The target is a gene transfer agent family protein from Pseudomonadota.

Target sequence: MSLCAIDLEWGDGTYTFALPIAQLEELQRICDAGPMVIAERLRHGIWKIEDVHATMRLGLIGGGMAPVDAMRLVKTYVHDRPWGESALPALAVISAALFGKPDEPVGKSPADGEESVPPAQTESSTSETSTASAA

Starting nanobody (VHH), numbered sequentially along the chain: QVQLVESGGGLVQAGGSLRLSCAASGYISSIFAIGWFRQAPGKEREGVAAMLWDVPLTLYADSVKGRFTISRDKGKNTVYLQMDSLKPEDTATYYCAALVPLPGGGGEYQWGQGTQVTVSS

This is the structural model for those sequences.
């Protein structure tokens, strides 16, 4: 099963990036914005440094890199280089996370009666309570 | 608000090729990213390939890298998945999906109905 992980050529080589829930929660806190907002800022070129820096760092950690090593790489290839060089990689990382995990779409299943997911769907933690919307 | 219609699925022998199409209509300017998912019987739906709508960025699952290519004609609202060197493991229902930002800061997926791809050995 895909973990929303992606391998990117970035910096001095190919690295695995992933933003599992723990990293997404931290990214949200650091950037003071939900992941979709961060992605939109990256896409429209109105990102903050943290949108690029934290996404790359937490992506490396989520992909399995030790935090100290991730920090070191991001210093070298984000802090010490033109920020635009990592904006597109950051967008790729967060987009893979957002697009690669559609188990429980925010707000709506394609057909509530048919469920967007099969019975074998993961615990999709409808604990998020698709309370939404009941008008 | 975005409508997606897939086509191009079918039966093909291993090693063969298929090209899937996804026609997008409606409020397409709102699309953040569009791409393809697949689901085989008894397995979870998985992302296959995606592209951002207005940025030249494509993403591929490792299992399809080098074999599948996602593209879109400029000026057209049709997204393609060219699938080459097909394997029996690629057998699945393939869904086009668009991720659309919501005003409150979240996102919403808009799904097509799916098209079946069957690869026989």
């Amino acid at each position: 099963m895909s973990l929303c992980a992606i391998d990117l050529e970035w910096g001095d080589g190919t690295y695995t990036f992933a933003l599992p829930i723990a990293q997404l929660e931290e990214l949200q806190r650091i950037c003071d914005a939900g992941p979709m907002v961060i992605a939109e800022r990256l896409r429209h070129g109105i990102w903050k440094i943290e949108d690029v820096h934290a996404t790359m760092r937490l992506g490396l950690i989520g992909g399995g890199m030790a935090p100290v090593d991730a920090m070191r790489l991001v210093k070298t290839y984000v802090h010490d280089r033109p920020w635009g060089e990592s904006a597109l990689p950051a967008l790729a990382v967060i987009s893979a996370a957002l697009f690669g995990k559609p188990d429980e779409p925010v707000g709506k299943s394609p057909a509530d009666g048919e469920e967007s997911v099969p019975p074998a769907q993961t615990e999709s933690s409808t604990s998020e309570t698709s309370t939404a919307s009941a008008a | 608000q975005v409508q997606l219609v897939e086509s191009g699925g079918g039966l093909v022998q291993a090693g063969g090729s298929l090209r899937l199409s996804c026609a997008a209509s409606g409020y397409i300017s709102s699309i953040f990213a569009i791409g393809w998912f697949r689901q085989a019987p008894g397995k979870e739906r998985e992302g296959v390939a995606a592209m951002l709508w207005d940025v030249p960025l494509t993403l591929y699952a490792d299992s399809v890298k080098g074999r599948f290519t996602i593209s879109r004609d400029k000026g057209k609202n049709t997204v393609y998945l060219q699938m080459d060197s097909l394997k029996p493991e690629d057998t699945a229902t393939y869904y086009c999906a668009a991720l659309v930002p919501l005003p409150g800061g979240g996102g919403e997926y808009q799904w097509g109905q799916g098209t079946q791809v069957t690869v026989s050995s």

All structures and outcomes here are computed rather than measured, so real binding may differ.

## Mutant 1: position 107

Gly107→Arg ranks worse than the starting design, which remains the incumbent, the best design so far. Gly107 lies in the binder's CDR3 loop and only grazes Met36 and Val106 of the target. The mutant cannot be placed on the target with confidence, so the contacts of the arginine are unknown. Glycine permits backbone angles that other residues resist, and a long, charged replacement may disturb the loop or crowd its surroundings.

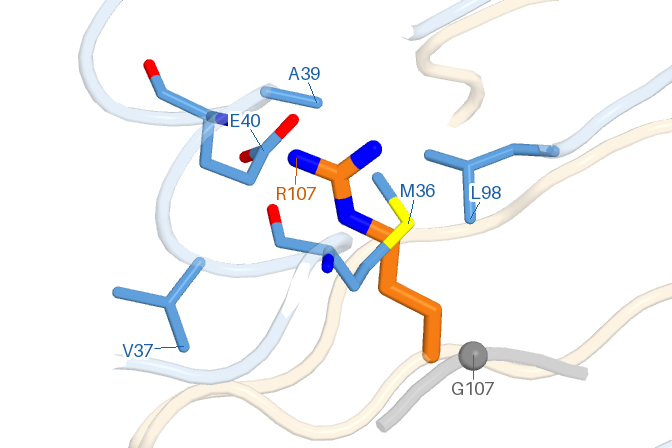
Gly107→Arg laid onto the earlier pose, with the old residue in gray, the new side chain in orange and target residues, including Met36, Glu40 and Leu98, in blue. Here and below, any dashes link polar atoms that lie close in one sampled model; the text counts only contacts that most of the models share.

## Mutant 2: position 55

With Val55→Ala, predicted binding is weaker, and the incumbent stays. In the binder's CDR2, Val55 rests against Arg43 and Leu91, both on target helices. Although arginine ends in a charge, its hydrocarbon stem can join a leucine in forming a nonpolar surface. Alanine is probably too short to cover that surface, though the mutant yields no reliable pose to confirm this.

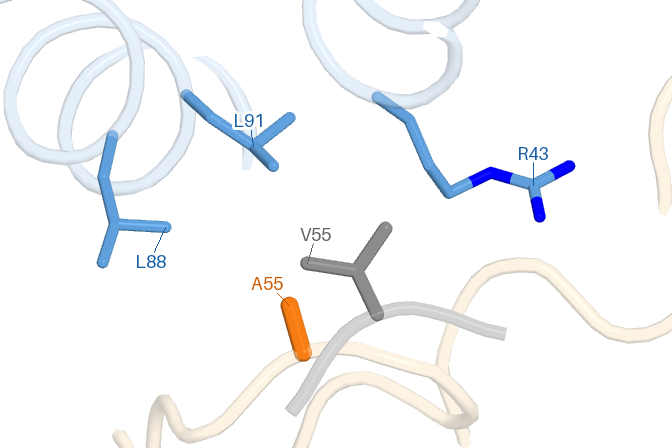
Val55→Ala near target residues Arg43, Leu88 and Leu91.

## Mutant 3: position 35

Gly35→Tyr scores below the incumbent and is set aside. The binder's Gly35, assigned to CDR1, makes only glancing contact with the target's Phe99, a ring already surrounded by binder residues Ala33, Phe37, Ala50, Leu99 and Tyr109. The mutant's placement is uncertain. A plausible reading is that the absence of a side chain at position 35 leaves room for Phe99, and tyrosine takes that room away.

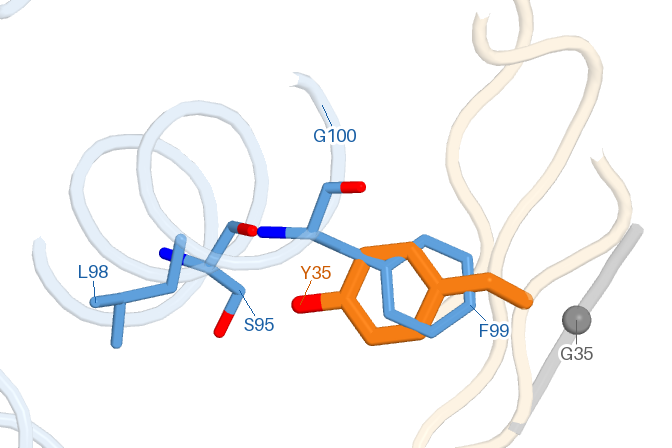
Gly35→Tyr laid onto the earlier pose, beside target residues Ser95, Leu98, Phe99 and Gly100.

## Mutant 4: position 109

Tyr109→Asp is expected to reduce affinity, so the incumbent is unchanged. Tyr109, in CDR3, forms a hydrogen bond to the backbone of the target's Leu98 and lies against the target's Phe99 and Pro102. No dependable pose emerges for the mutant. Aspartate is much shorter and normally cannot donate a hydrogen bond from its side chain, so it may both miss the target backbone and bring a negative charge against a nonpolar surface.

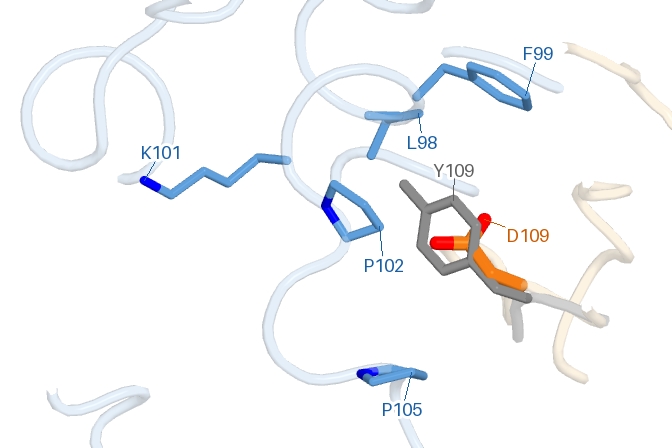
Tyr109→Asp laid onto the earlier pose, with target residues Leu98, Phe99, Lys101 and Pro102.

## Mutant 5: positions 32 and 107

The pair Phe32→Trp + Gly107→Arg ranks worse than the incumbent and is dropped. Phe32, in CDR1, spreads across Met36, Ala39, Arg43 and Leu91 of the target, whereas Gly107 is marginal to the interface. The mutant's binding geometry is unresolved. Tryptophan could be too large for the space that phenylalanine occupies, but Arg107 already ranks worse on its own, so this result says little about position 32.

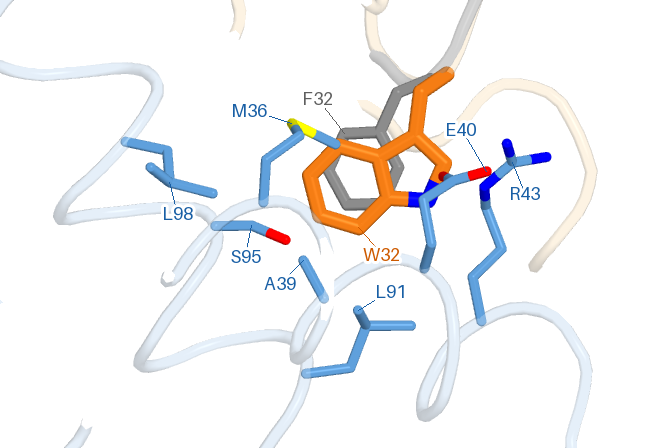
Phe32→Trp laid onto the earlier pose, among target residues Met36, Ala39, Arg43 and Leu91.

## Mutant 6: position 59

Predicted affinity is lower for Leu59→Val, and the starting design is kept. Leu59, in CDR2, covers Ser95 and Ala96 on a target helix. Those side chains are small, so a partner must reach close to the helix to touch them. Valine is also hydrophobic but is shorter and branches next to the backbone, which may leave a gap. This remains an inference, since the mutant's pose is unreliable.

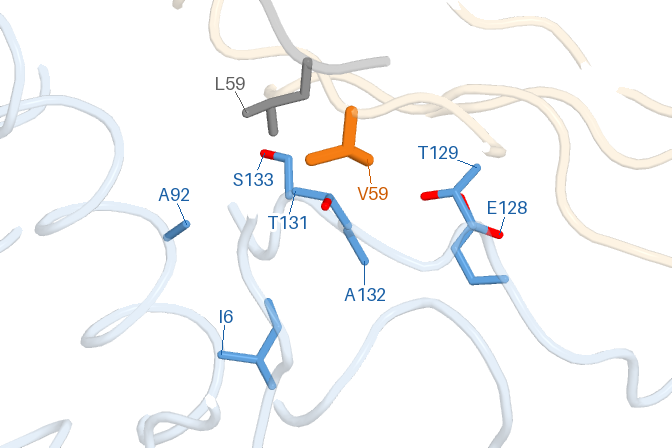
Leu59→Val shown with target residues including Ile6 and Ala92.

## Mutant 7: position 55

Val55→Ile ranks better and becomes the incumbent. The pose shifts: where valine touches both Arg43 and Leu91 of the target, isoleucine rests on Arg43 alone. The binder's framework residue Trp111 also loses contact with the target's Pro110. These contacts do not explain the gain. Still, the ranking rises from alanine through valine to isoleucine, which suggests that a larger aliphatic side chain suits this spot beside the arginine.

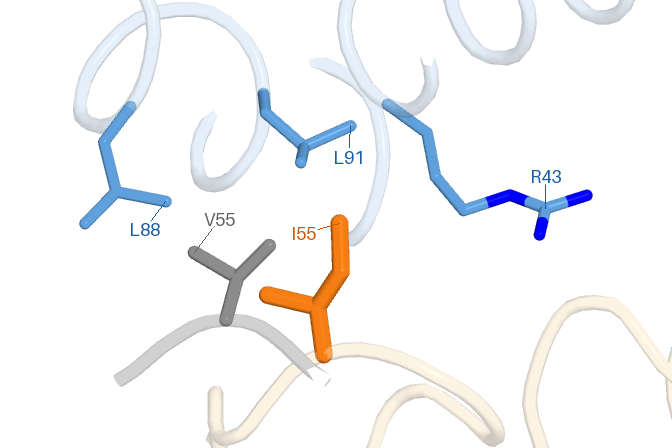
Val55→Ile beside target residues Arg43, Leu88 and Leu91.

## Mutant 8: positions 55 and 99

For Ile55→Val + Leu99→Ser, predicted binding is far weaker, and the Ile55 design stands. The first mutation undoes the preceding gain beside the target's Arg43. The second removes a CDR3 leucine that nestles among the target's Met36, Leu98 and Phe99, putting a small polar group in a hydrophobic cluster. The mutant has no trustworthy pose. Because the starting design carries Val55 and does have a defined pose, Ser99 probably adds a penalty of its own.

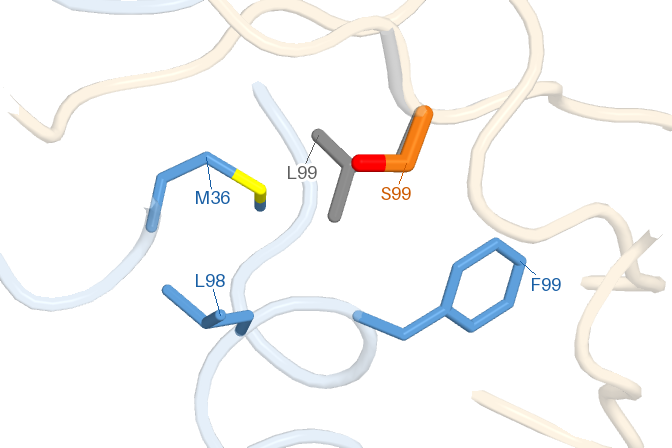
Leu99→Ser laid onto the earlier pose, facing target residues Met36, Leu98 and Phe99.

## Mutant 9: position 52

Leu52→Thr scores far below the incumbent and is discarded. The binder's Leu52, in CDR2, meets the target's Leu91 in a simple hydrophobic contact. Threonine is shorter and carries a hydroxyl group to which leucine can offer no side-chain hydrogen bond. The mutant cannot be docked with confidence, but so large a drop from one mutation suggests that nonpolar bulk here helps to anchor the loop.

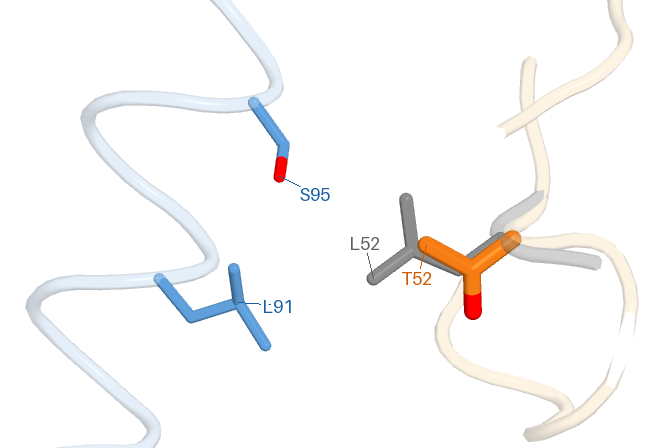
Leu52→Thr laid onto the earlier pose, near target residues Leu91 and Ser95.

## Mutant 10: position 33

Ala33→Met is expected to enhance affinity, and the mutant takes over as the incumbent, with Ile55 retained. Ala33, in CDR1, touches only the target's Phe99. In a shifted pose, methionine keeps that contact and extends to the target's Leu98. Its flexible, unbranched side chain can bend around an aromatic ring, and it probably fills nonpolar space that alanine leaves empty.

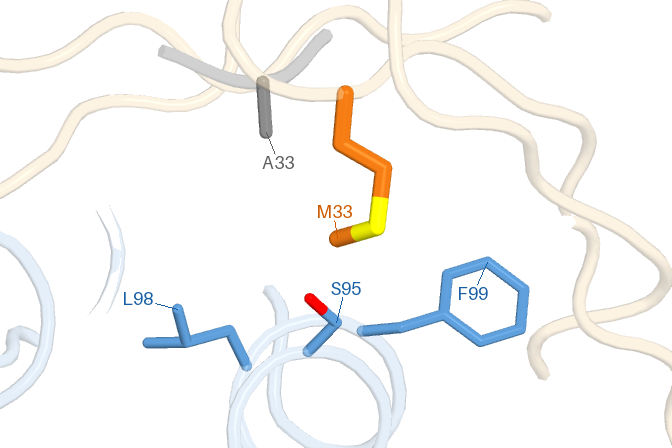
Ala33→Met against target residues Ser95, Leu98 and Phe99.

## Mutant 11: positions 101 and 109

Pro101→Ser + Tyr109→Arg scores above the incumbent, and both CDR3 mutations are carried forward. The binder's Pro101 lies against the target's Met36 and Glu40, whereas serine forms a hydrogen bond to Glu40, giving the carboxylate a polar partner. Arg109 preserves both the hydrogen bond to the target's Leu98 backbone and the contact with Pro102 that tyrosine makes. Unlike the aspartate tried earlier, arginine has length and hydrogen bond donors, which may explain why it is accommodated.

The pose moves again. The binder's Phe32 gains contact with the target's Glu40 and its Phe37 with Gly100, while its Met33 leaves Leu98. Neither mutation is tested alone, so the improvement belongs to the pair.

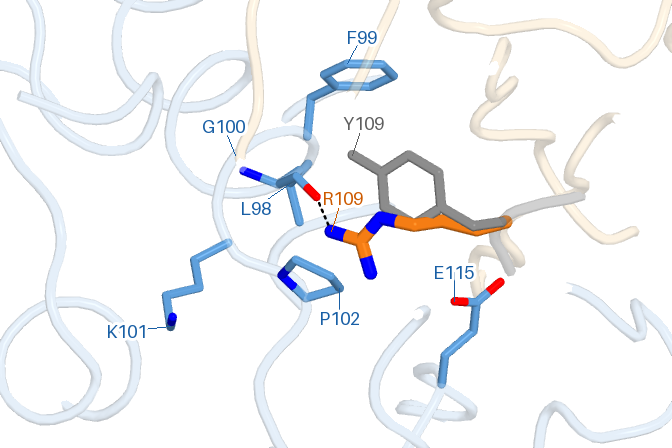
Tyr109→Arg with the old binder laid onto the new pose, near target residues Leu98, Phe99 and Pro102.

## Mutant 12: position 106

Gly106→Arg ranks about level with the incumbent and is not adopted. Glycine and arginine alike only brush the target's Met36 from this CDR3 position. The added side chain apparently finds neither a partner nor an obstacle. Its neighbor at position 107 responds less well to the same substitution in the starting design, so adjacent glycines need not be equally tolerant.

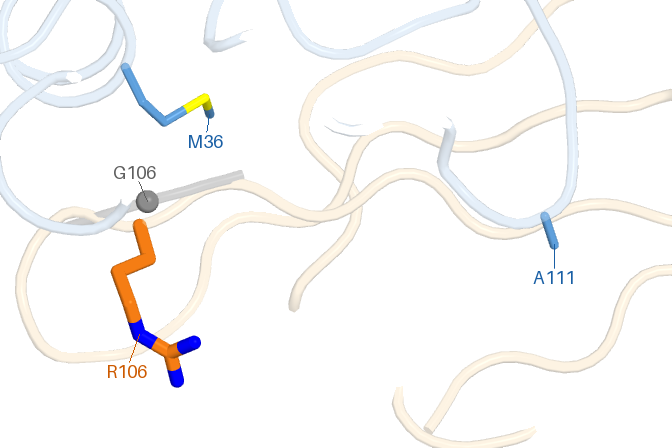
Gly106→Arg with target residues Met36 and Ala111.

## Mutant 13: positions 57 and 107

Predicted affinity is far lower with Leu57→Asp + Gly107→Trp, and the incumbent holds. Leu57, in CDR2, sits on the target's Ala92, while Gly107 skims the target's Met36. No credible pose is found for the mutant. Aspartate would set a charge against a nonpolar helix face, and tryptophan would add bulk where arginine also fares poorly. Either or both could account for the loss.

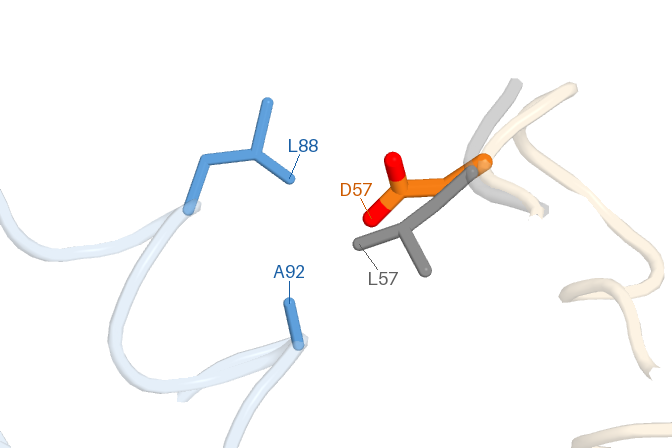
Leu57→Asp laid onto the earlier pose, near target residues Leu88 and Ala92.

## Mutant 14: positions 50 and 106

Ala50→Tyr + Gly106→Leu ranks far worse, leaving the incumbent in place. Tyr50, in CDR2, contacts the target's Phe99 just as alanine does, and Leu106 stays at the fringe of the target's Met36. Elsewhere, the binder's Leu99 gains contact with Phe99, but its Phe37 loses the target's Pro102 and its Leu59 loses Ser95.

The pattern suggests that the tyrosine ring pushes neighboring contacts apart. Position 106 accepts arginine, which makes Tyr50 the likelier cause, although neither mutation is isolated.

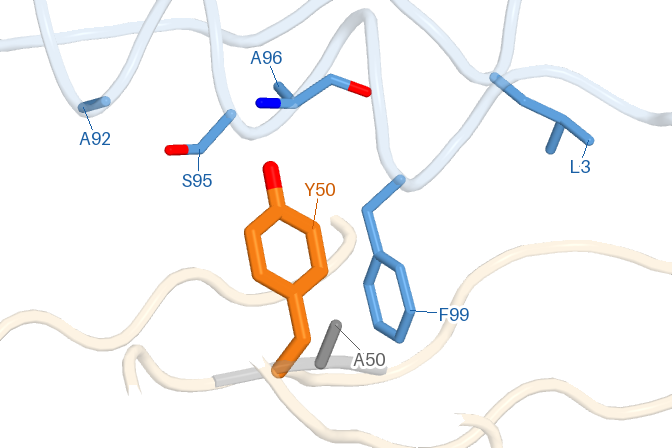
Ala50→Tyr among target residues Leu3, Ser95, Ala96 and Phe99.

## Mutant 15: positions 35 and 52

Gly35→Pro + Leu52→Pro is expected to reduce affinity greatly and is not kept. In the incumbent, Gly35 lies just within reach of the target's Phe99, and Leu52 presses on the target's Leu91. The mutant's pose is too uncertain to interpret. Proline restricts the backbone and lacks an amide hydrogen, so either mutation could distort the nanobody's fold. Both positions also fare poorly with other replacements, and their effects here cannot be separated.

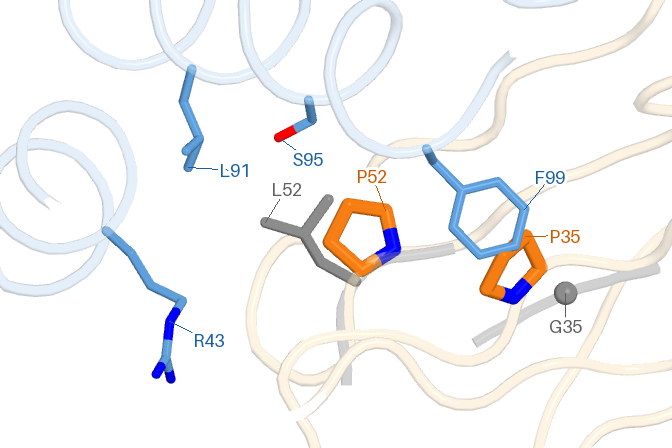
Gly35→Pro + Leu52→Pro laid onto the earlier pose, with target residues Arg43, Leu91, Ser95 and Phe99.

## The resulting design

The best design overall is mutant 11, which carries Ala33→Met + Val55→Ile + Pro101→Ser + Tyr109→Arg. It ranks far better than the starting nanobody, and its interface is predicted with moderate confidence.

Final sequence: QVQLVESGGGLVQAGGSLRLSCAASGYISSIFMIGWFRQAPGKEREGVAAMLWDIPLTLYADSVKGRFTISRDKGKNTVYLQMDSLKPEDTATYYCAALVSLPGGGGERQWGQGTQVTVSS

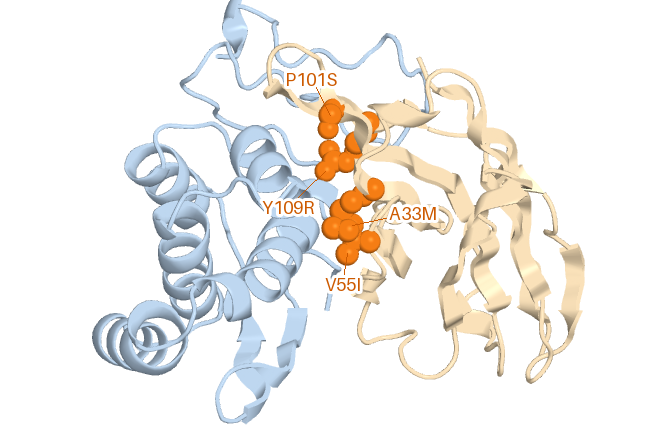
The final complex, with the target in pale blue, the binder in pale orange and the side chains that differ from the start as orange spheres.

## What the target favors

The predictions favor a binder that covers the target's nonpolar helical surface with side chains of well-matched size. Around the target's Phe99, that means the binder's flexible Met33, aromatic Phe37 and small Ala50, with Gly35 leaving room. Binder leucines 52, 57 and 59 cover the target's Leu91, Ala92 and Ser95 with Ala96, respectively, and the binder's Leu99 meets Met36 and Leu98. On the other helix, the binder's Phe32 spans the target's Met36, Ala39, Glu40 and Arg43, and isoleucine is the preferred residue of those tried at position 55.

Polar groups are favored where the target offers a partner. The binder's Asp54 and framework Glu44 form salt bridges with the target's Arg43 and Lys101, respectively, although neither binder residue is tested by mutation. The binder's Ser101 hydrogen-bonds to Glu40, and position 109 appears to need a long side chain able to bond to the target's Leu98 backbone and lie against Pro102.

The predictions argue against shorter side chains at binder positions 52, 55, 59 and 109, and against bulk at 35 and 107. On the weaker evidence of paired mutations, they also discourage polar residues at 57 and 99, a large ring at 50, and proline at 35 or 52.